# Design review: an antibody Fv against an AMP-binding enzyme C-terminal domain

A loop tryptophan, flanked by a glutamate and a glycine, was the most distinctive residue of this site on the AMP-binding enzyme C-terminal domain-containing protein from an Actinomycetes bacterium. All structures and binding outcomes described here were computed, and none was measured.

Target sequence: MDRESDMILSGGVNIYPREIEDALLLHPEIVEVAVVGRPSREWGEEVVAYVVTNSSRPVEQLVAEAIGDVAPYKRPRQTFLVESLPRNSTGKLLKRELRDQAAATGTTPEVSA

Starting Fv: VH: EVQLVESGGGLVQPGGSLRLSCAASEFTISDYFMSWVRQAPGKGLEWVSVIAPGGLTNYADSVKGRFTISRDSSKNTLYLQMNSLRAEDTAVYYCARQDEFLHFDYWGQGTLVTVSS VL: DIQMTQPPSPLFASVGDRVTITCRASQSIVSFLAWYQQKPGKAPKLLIYKASSLQSGVPSRFSGSGSETEFTLTISSLQPDDFATYYCQQGESLLSTFGQGTKVEIK

Structure prediction before any mutation:
């Protein structure tokens, strides 16, 4: 099965990070965002967000305001407040580094049959 | 209209096995989160197991290791294999479809499983 | 696991009464709360999804409200067909959970 490297399979549903990133970036207090997947016992893979803000408010509150009531399998299950996103010398976002960080925080799905 | 029809219930002794079936019509079962939900006589609803569109499964702790949810897309049918049955597994078992918010929008009529010596 | 609590007991009411049934979650479930009606010998029927959205074919006397951890089902004017057991259910987790049910009985 061919899967784009950025796609997240949450509960077996294809999630494109750009969809969620675009929604989050509409929030005036969210400056930068990167959305990646991580291993999840419950979902197989789950959505997480790395967020840069210009606000002192809790980042989870900003994300909740921005994302609304989208389907549970599309919601970021954890949001990481960061001072900056990793980029190479040309300014390209290094999502692989974020996926590796996120993978360390995830859980392994239990397979029963 | 969407229909879910369960079958395979019956009387079984403790330690026995039983397989429940749920035939779906008017929708493709593999496109949805599908669950089994049970209700012991005179008791409330208890979620048992789910299978996701991509095949990921989850189970209630009370049945984990004994029950297996599965589906056959060619027959548009959901299954629940129940092994090592106990008296406390006695219940009406419902097949239910979940909407995109994981609420149960369609239910079958239920099939009774009785575990008794 | 997310625990769903409905206050225990039969709720006694008369036709025409405004009936309110509450449901509390042990942690935030955002708005992923459904209400079901069940009559004896029948499968549950979805009434309200996403806390406040009325399922197709459900009478407008039913309404839902609440968010996060506290939710309410309201029947604005109880009808004879509404004597039943009502369950709340959270859809925030794939490990779904129900409240224990609230039976509405004739006073």
């Amino acid at each position: 099965m061919d899967r784009e490297s950025d796609m997240i399979l949450s509960g077996g549903v294809n999630i494109y990070p750009r969809e969620i990133e675009d929604a989050l970036l509409l929030h005036p207090e969210i400056v930068e965002v990167a959305v990646v997947g991580r291993p999840s016992r419950e979902w197989g893979e789950e959505v997480v967000a790395y967020v840069v803000t210009n606000s002192s408010r809790p980042v989870e509150q900003l994300v909740a305001e921005a994302i609304g009531d989208v389907a549970p399998y599309k919601r970021p299950r954890q949001t990481f407040l960061v001072e900056s996103l990793p980029r190479n010398s040309t300014g390209k976002l290094l999502k692989r580094e974020l996926r590796d960080q996120a993978a360390a925080t995830g859980t392994t799905p239990e397979v029963s049959a | 209209e969407v229909q879910l029809v369960e079958s395979g219930g019956g009387l079984v002794q403790p330690g026995g096995s039983l397989r429940l079936s749920c035939a779906a019509s008017e929708f493709t079962i593999s496109d949805y989160f599908m669950s089994w939900v049970r209700q012991a006589p005179g008791k409330g609803l208890e979620w048992v197991s789910v299978i996701a569109p991509g095949g990921l499964t989850n189970y209630a702790d009370s049945v984990k290791g004994r029950f297996t949810i599965s589906r056959d897309s060619s027959k548009n049918t959901l299954y629940l294999q129940m092994n090592s049955l106990r008296a406390e597994d006695t219940a009406v078992y419902y097949c239910a479809r979940q909407d995109e918010f994981l609420h149960f929008d369609y239910w079958g009529q239920g099939t009774l499983v009785t575990v008794s010596s | 696991d997310i625990q769903m609590t409905q206050p225990p007991s039969p709720l006694f009411a008369s036709v025409g009464d405004r009936v309110t049934i509450t449901c509390r979650a042990s942690q935030s479930i955002v708005s992923f709360l459904a209400w079901y009606q069940q009559k004896p010998g029948k499968a549950p029927k979805l009434l309200i999804y996403k806390a406040s959205s009325l399922q197709s074919g459900v009478p407008s006397r039913f309404s839902g409200s609440g968010s996060e951890t506290e939710f309410t089902l309201t029947i604005s004017s109880l009808q004879p067909d509404d004597f039943a057991t009502y369950y709340c259910q959270q859809g925030e987790s794939l490990l779904s959970t129900f409240g224990q049910g609230t039976k509405v009985e004739i006073k």

Numbering runs sequentially along each chain, without an antibody scheme. Binder residues are marked VH or VL, and all others belong to the target.

In the starting model, target W43 lay against VH L56, VH L102 and VL L94, while E42 formed hydrogen bonds with VH N58, VL S93 and the backbone of VL L94. VH F33 and VH A52 covered target G11. CDR-H3 and the VL loops met the stretch from D69 to R77, where VL K50 and VL E92 formed salt bridges.

## VH at the G11–V13 segment

The first mutant, VH A52V+Y59F, was predicted to be beneficial and became the incumbent, the best design so far and the base for further substitutions. In CDR-H2, VH V52 rested on target G11 as the alanine had, while VH position 59 made no steady target contact before or after. Valine may have filled the space over the glycine better, but neither substitution was tested alone.

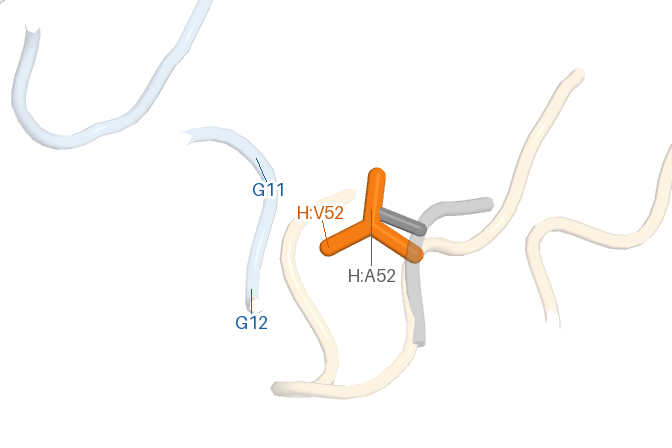
VH A52V beside target G11 and G12, with the old side chain in gray, the new one in orange and target residues in blue. These views use one predicted model apiece and draw its polar contacts as dashes; the text goes by what most predictions agree on, which may be fewer bonds.

VH F33M, in CDR-H1, came out far ahead in the prediction and was carried forward into the new incumbent. Phenylalanine had touched target G11, V13 and Y73, whereas methionine kept only G11. Nearby, VH P53 gained contact with G12, and VH L56 regained its starting contact with G44. The flexible side chain plausibly let CDR-H2 settle closer than the rigid ring had allowed.

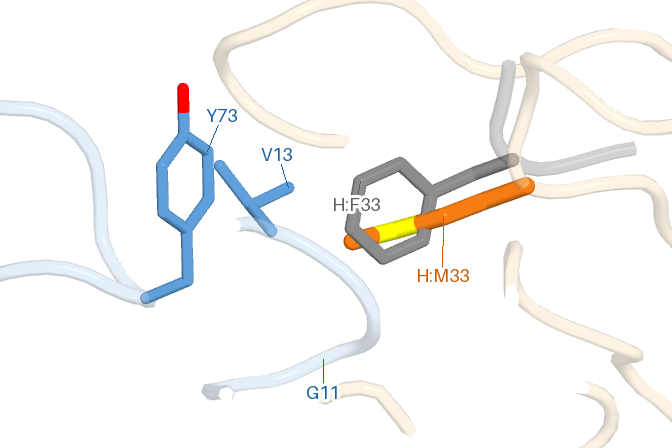
VH F33M with target G11, V13 and Y73.

VH P53A + VL S31G was predicted to be strongly deleterious. Alanine lost the proline's contact with target G12, and glycine lost the serine's faint touch on D69. VH L56 also left G44, and VL F32 left D69 and V70. Both substitutions add backbone freedom, so either could have loosened its loop.

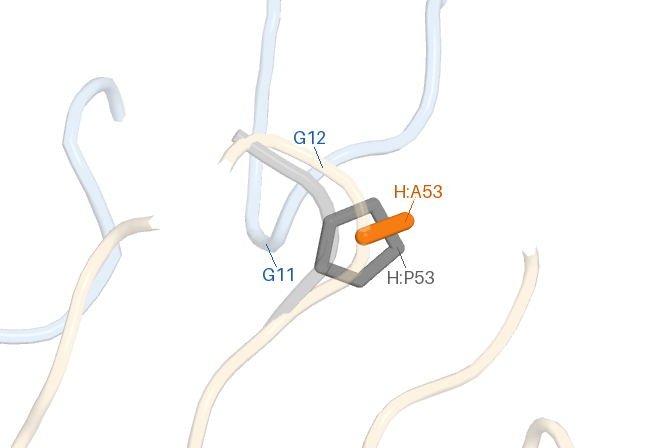
VH P53A near target G11 and G12.

## CDR-L1 and CDR-L3 around P72 and R75

VL G91S was predicted to be neutral and was not kept. Serine, like glycine, only grazed target P72, suggesting that this CDR-L3 position had room for a small side chain but no use for it.

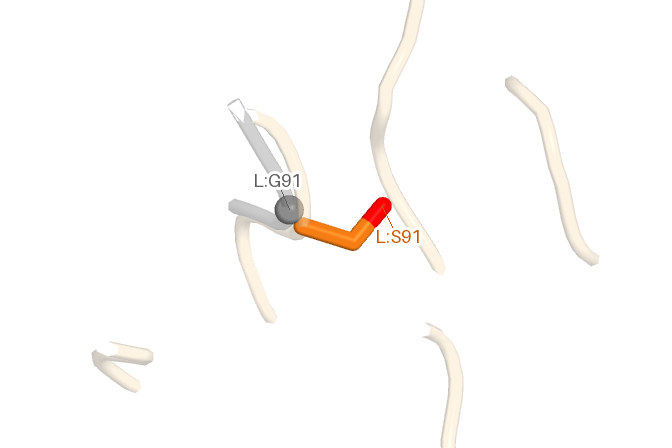
VL G91S, with no target residue near enough to be drawn.

VL V30D+L95N came out far behind the incumbent in the prediction. VL V30 had lain against target R75 and VL L95 had brushed E42, but the mutant could not be placed reliably on the target. Although aspartate might have paired with the arginine, trading two hydrophobic side chains for polar ones may have cost packing or loop support.

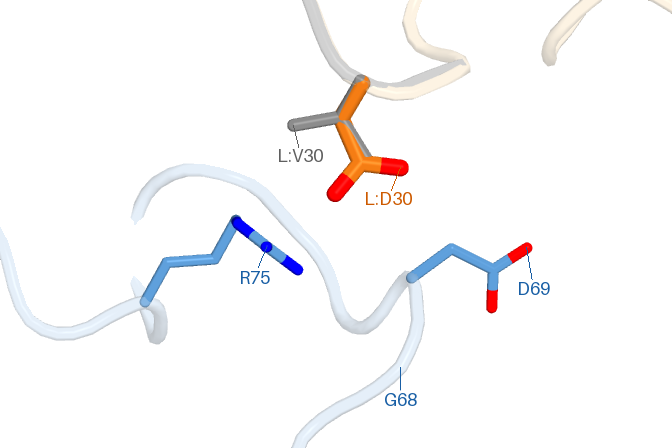
VL V30D overlaid on the incumbent's pose, with target G68, D69 and R75.

## The E42–G44 loop and R77

VH G55L+L56M was predicted to be highly damaging. The binder shifted, and VH M56 lay against target E42 where leucine had covered W43 and G44. VH position 55 still made no steady contact. VH M33 moved from G11 to W43, VH P53 left G12, and VH N58 lost its hydrogen bond to the E42 backbone. Replacing the glycine may have distorted CDR-H2, though the methionine could also have been responsible.

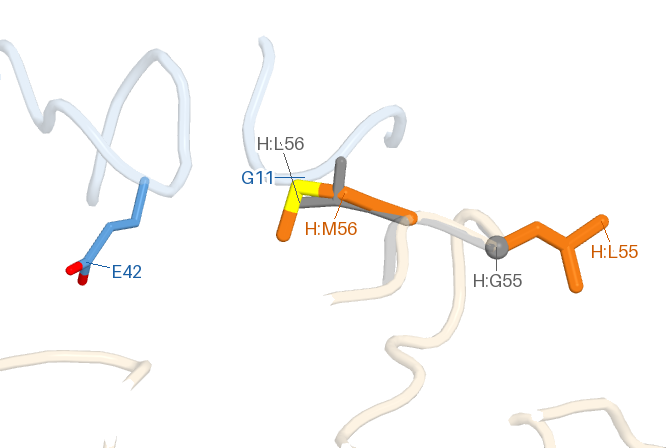
VH G55L+L56M with target G11 and E42, the earlier binder overlaid on the mutant's pose.

The prediction put VL S93N far behind. Serine had formed a hydrogen bond with target E42, and with asparagine no dependable binding mode emerged. Asparagine can also donate hydrogen bonds, so the position probably depended on serine's size and geometry.

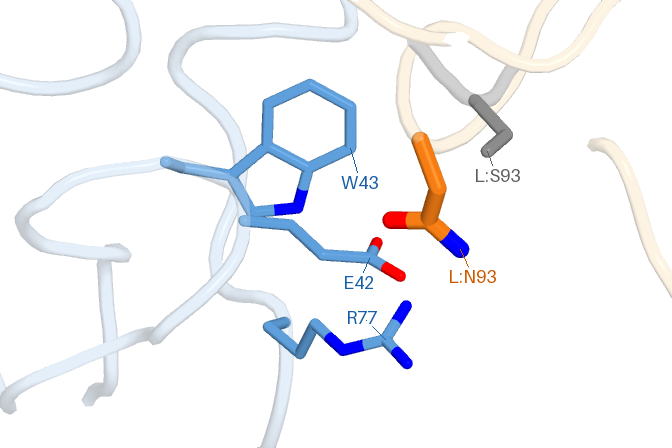
VL S93N with target E42, W43 and R77.

VL S93I was also predicted to be strongly deleterious. Isoleucine removed the hydroxyl that had bonded to target E42, and the complex became uncertain. A branched hydrocarbon was presumably a poor neighbor for this polar residue.

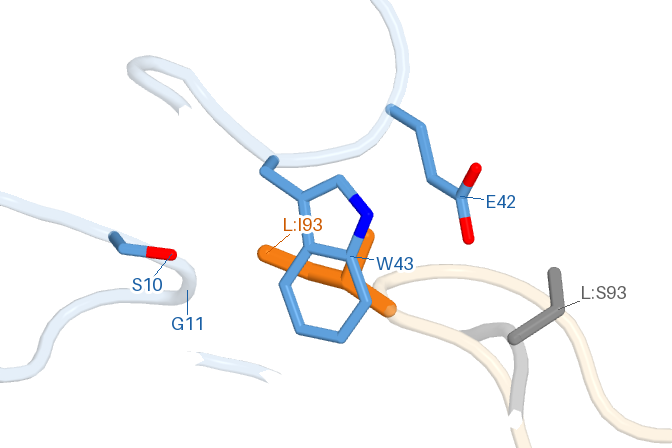
VL S93I overlaid on the incumbent's pose, with target S10, G11, E42 and W43.

Next door, VL E92G came out far behind in the prediction. Glycine could not replace the glutamate's salt bridge to target R77, and the Fv had no clear placement. The lost charge pair was the simplest explanation, although a more flexible CDR-L3 may have contributed.

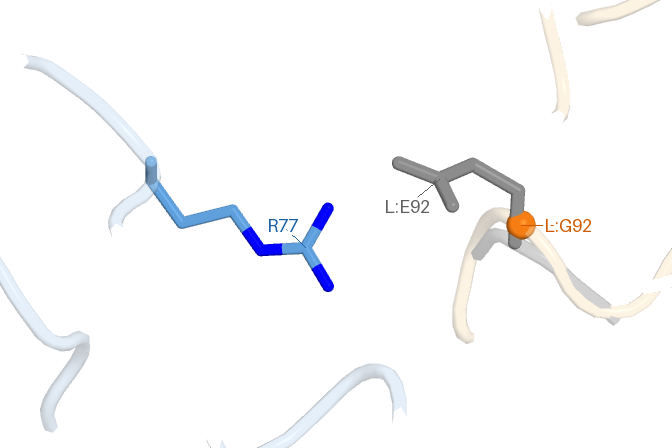
VL E92G overlaid on the incumbent's pose, with target R77.

VH L56V was predicted to be tolerated, about level with the incumbent, and was not adopted. Valine kept the leucine's contact with target W43 but not with G44. This suggested that covering the tryptophan was the more important job.

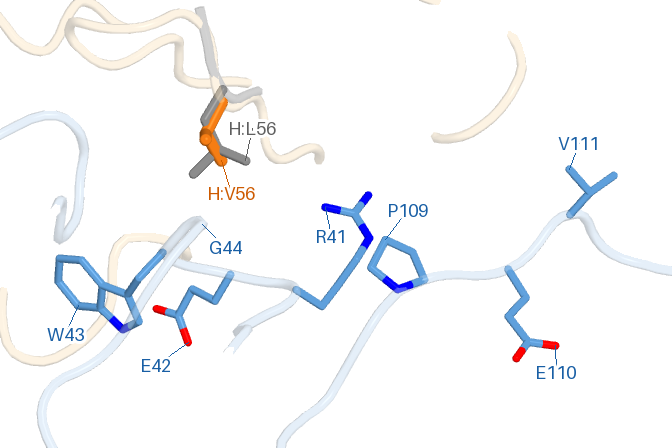
VH L56V with target R41 to G44 and P109 to V111.

VL V30F+S93D was predicted to be severely damaging. The original residues had met target R75 and E42 respectively, and the mutant gave no trustworthy arrangement. Aspartate would have set a negative charge beside E42, and the other VL S93 mutants made it a likely cause. The phenylalanine's effect remained unknown.

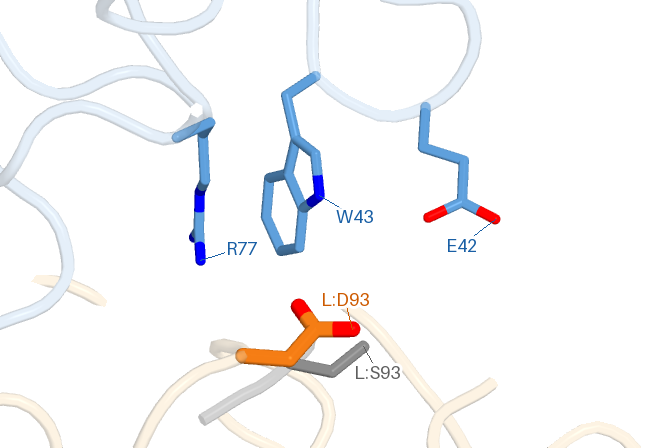
VL S93D with target E42, W43 and R77.

## CDR-H2 at W43 and VL at D69–R75

For VH N58S + VL F32M, the predicted effect was strongly deleterious. VH N58 had bonded to the target E42 backbone, and VL F32 had spread across D69, V70, P72 and R75. Serine may have been too short and methionine a poor substitute for a flat ring, but no reliable complex was available to show either.

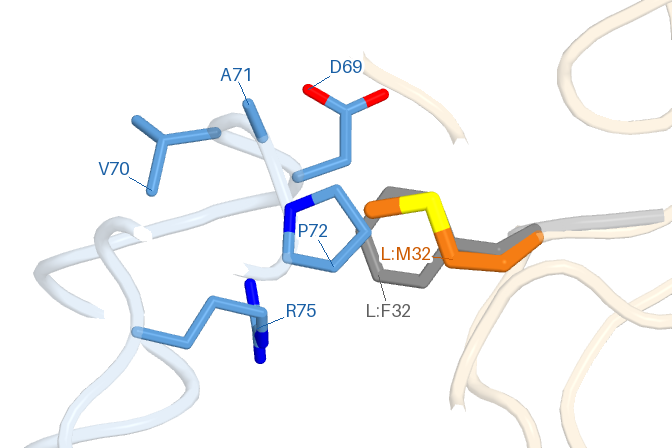
VL F32M overlaid on the incumbent's pose, with target D69 to P72 and R75.

VH L56G fell far behind in the prediction. It removed the side chain that had covered target W43 and G44, leaving the binding mode unresolved. Since valine had been tolerated, the position appeared to need some hydrophobic bulk, or a backbone less mobile than glycine's.

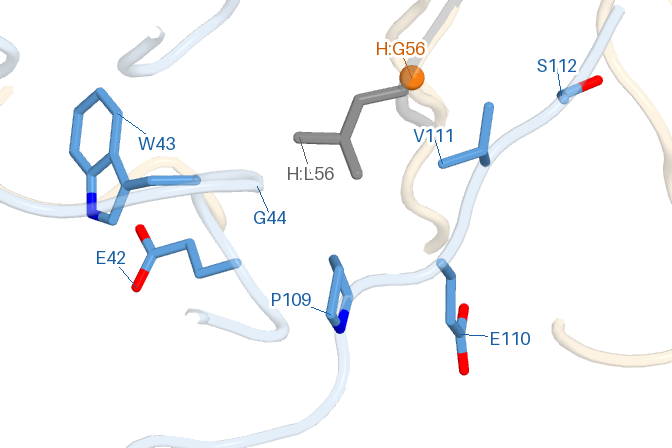
VH L56G overlaid on the incumbent's pose, with target E42 to G44 and P109 to S112.

VH G55N + VL F32E was predicted to be highly damaging. VH G55 had made no steady target contact, whereas VL F32 had covered the patch around P72, and the mutant found no convincing fit. Glutamate would have removed the aromatic surface and brought a like charge near target D69, though strain in CDR-H2 could not be excluded.

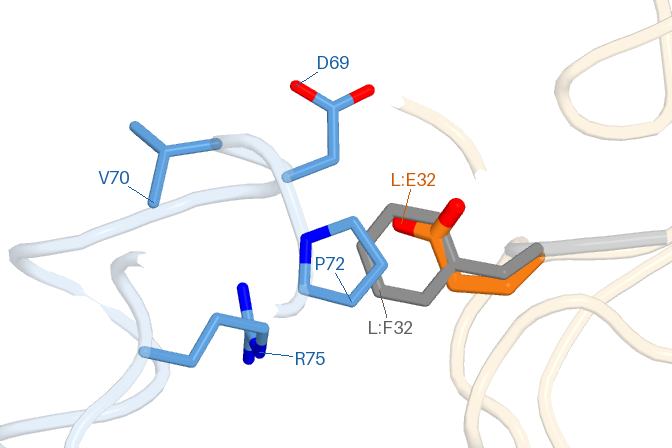
VL F32E overlaid on the incumbent's pose, with target D69, V70, P72 and R75.

VH L56G + VL G91S came out far behind in the prediction. The leucine over target W43 and G44 was gone, and the placement was again uncertain. Both substitutions had been tested singly, so VH L56G was enough to explain the result, and the otherwise neutral serine near P72 offered no rescue.

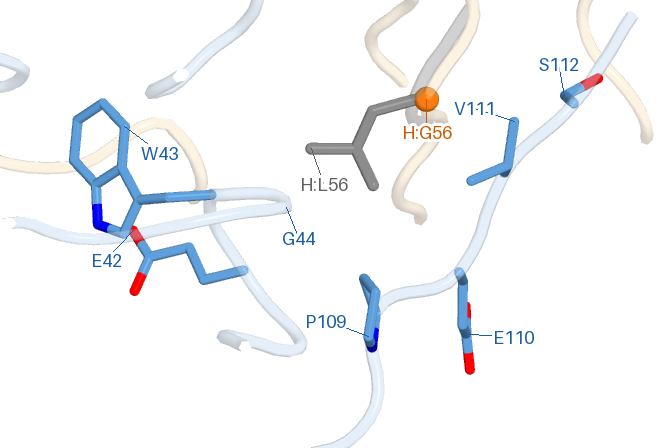
VH L56G from the double mutant, overlaid on the incumbent's pose near target E42, W43 and G44.

VL F32M+G91W was predicted to be strongly deleterious. It removed the ring lying on target D69, V70, P72 and R75 and put tryptophan where glycine had skimmed P72. No dependable complex resulted, so lost packing and new crowding both remained possible causes.

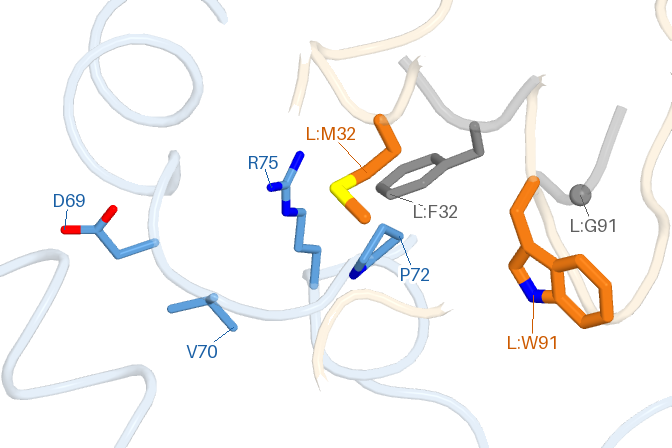
VL F32M+G91W with target D69, V70, P72 and R75.

## Contacts at A71, R75 and G12

The prediction placed VH F101S + VL V30R far behind. VH F101, in CDR-H3, had rested on target A71 and VL V30 on R75, and the mutant's position was unclear. Serine would have given up hydrophobic contact, while arginine may have repelled R75.

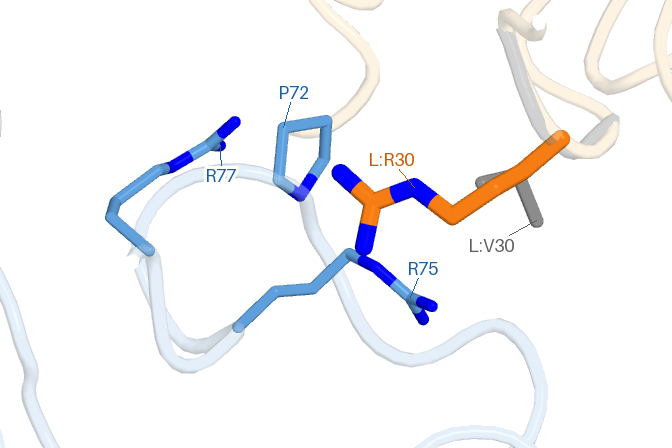
VL V30R overlaid on the incumbent's pose, with target P72, R75 and R77.

VH P53H was predicted to be severely damaging. Histidine kept the proline's contact with target G12 and added V13, yet VL F32 lost V70 and VL K50 no longer packed against D69. The local contacts did not explain the drop. Together with the earlier alanine mutant, it suggested that proline's compact, rigid ring helped seat the whole Fv.

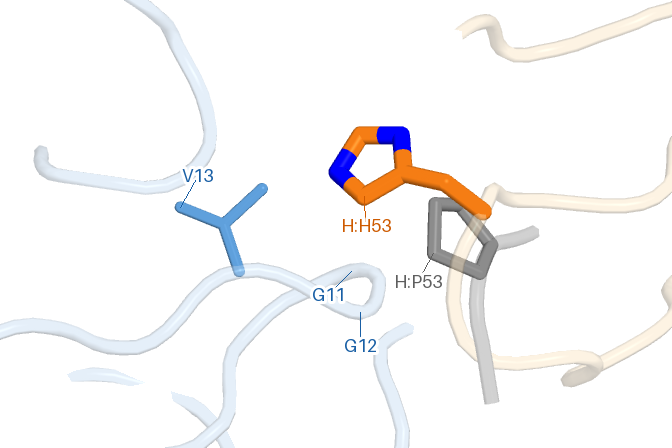
VH P53H with target G11, G12 and V13.

## The whole interface

The best design was VH F33M+A52V+Y59F with VL unchanged. It came out far ahead of the starting Fv in the prediction, and its interface was modelled with moderate confidence.

Final Fv: VH: EVQLVESGGGLVQPGGSLRLSCAASEFTISDYMMSWVRQAPGKGLEWVSVIVPGGLTNFADSVKGRFTISRDSSKNTLYLQMNSLRAEDTAVYYCARQDEFLHFDYWGQGTLVTVSS VL: DIQMTQPPSPLFASVGDRVTITCRASQSIVSFLAWYQQKPGKAPKLLIYKASSLQSGVPSRFSGSGSETEFTLTISSLQPDDFATYYCQQGESLLSTFGQGTKVEIK

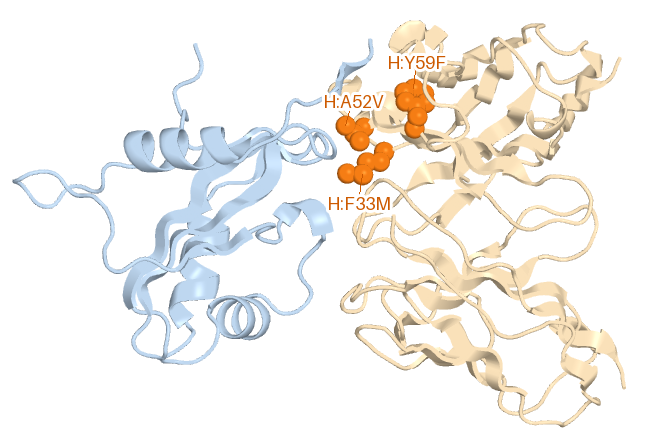
The final complex, with the target in pale blue, the binder in pale orange and side chains that differ from the start as orange spheres.

Over target G11 and G12, the predictions favored flexible methionine at VH 33 and proline at VH 53. Valine at VH 52 was supported only together with VH Y59F. Around W43, they favored a branched aliphatic residue at VH 56, either leucine or valine, alongside the unvaried VH L102 and VL L94. The clearest polar preferences were serine at VL 93 for E42 and glutamate at VL 92 for R77.

Double mutants gave weaker support for keeping aromatic rings at VL 32 and VH 101, valine at VL 30, asparagine at VH 58 and glycine at VH 55. The salt bridge from VL K50 to D69 was never tested. The predictions argued against glycine at VH 56 or VL 92, larger residues at VL 93 and histidine at VH 53, and, less certainly, against like charges beside target E42, D69 or R75.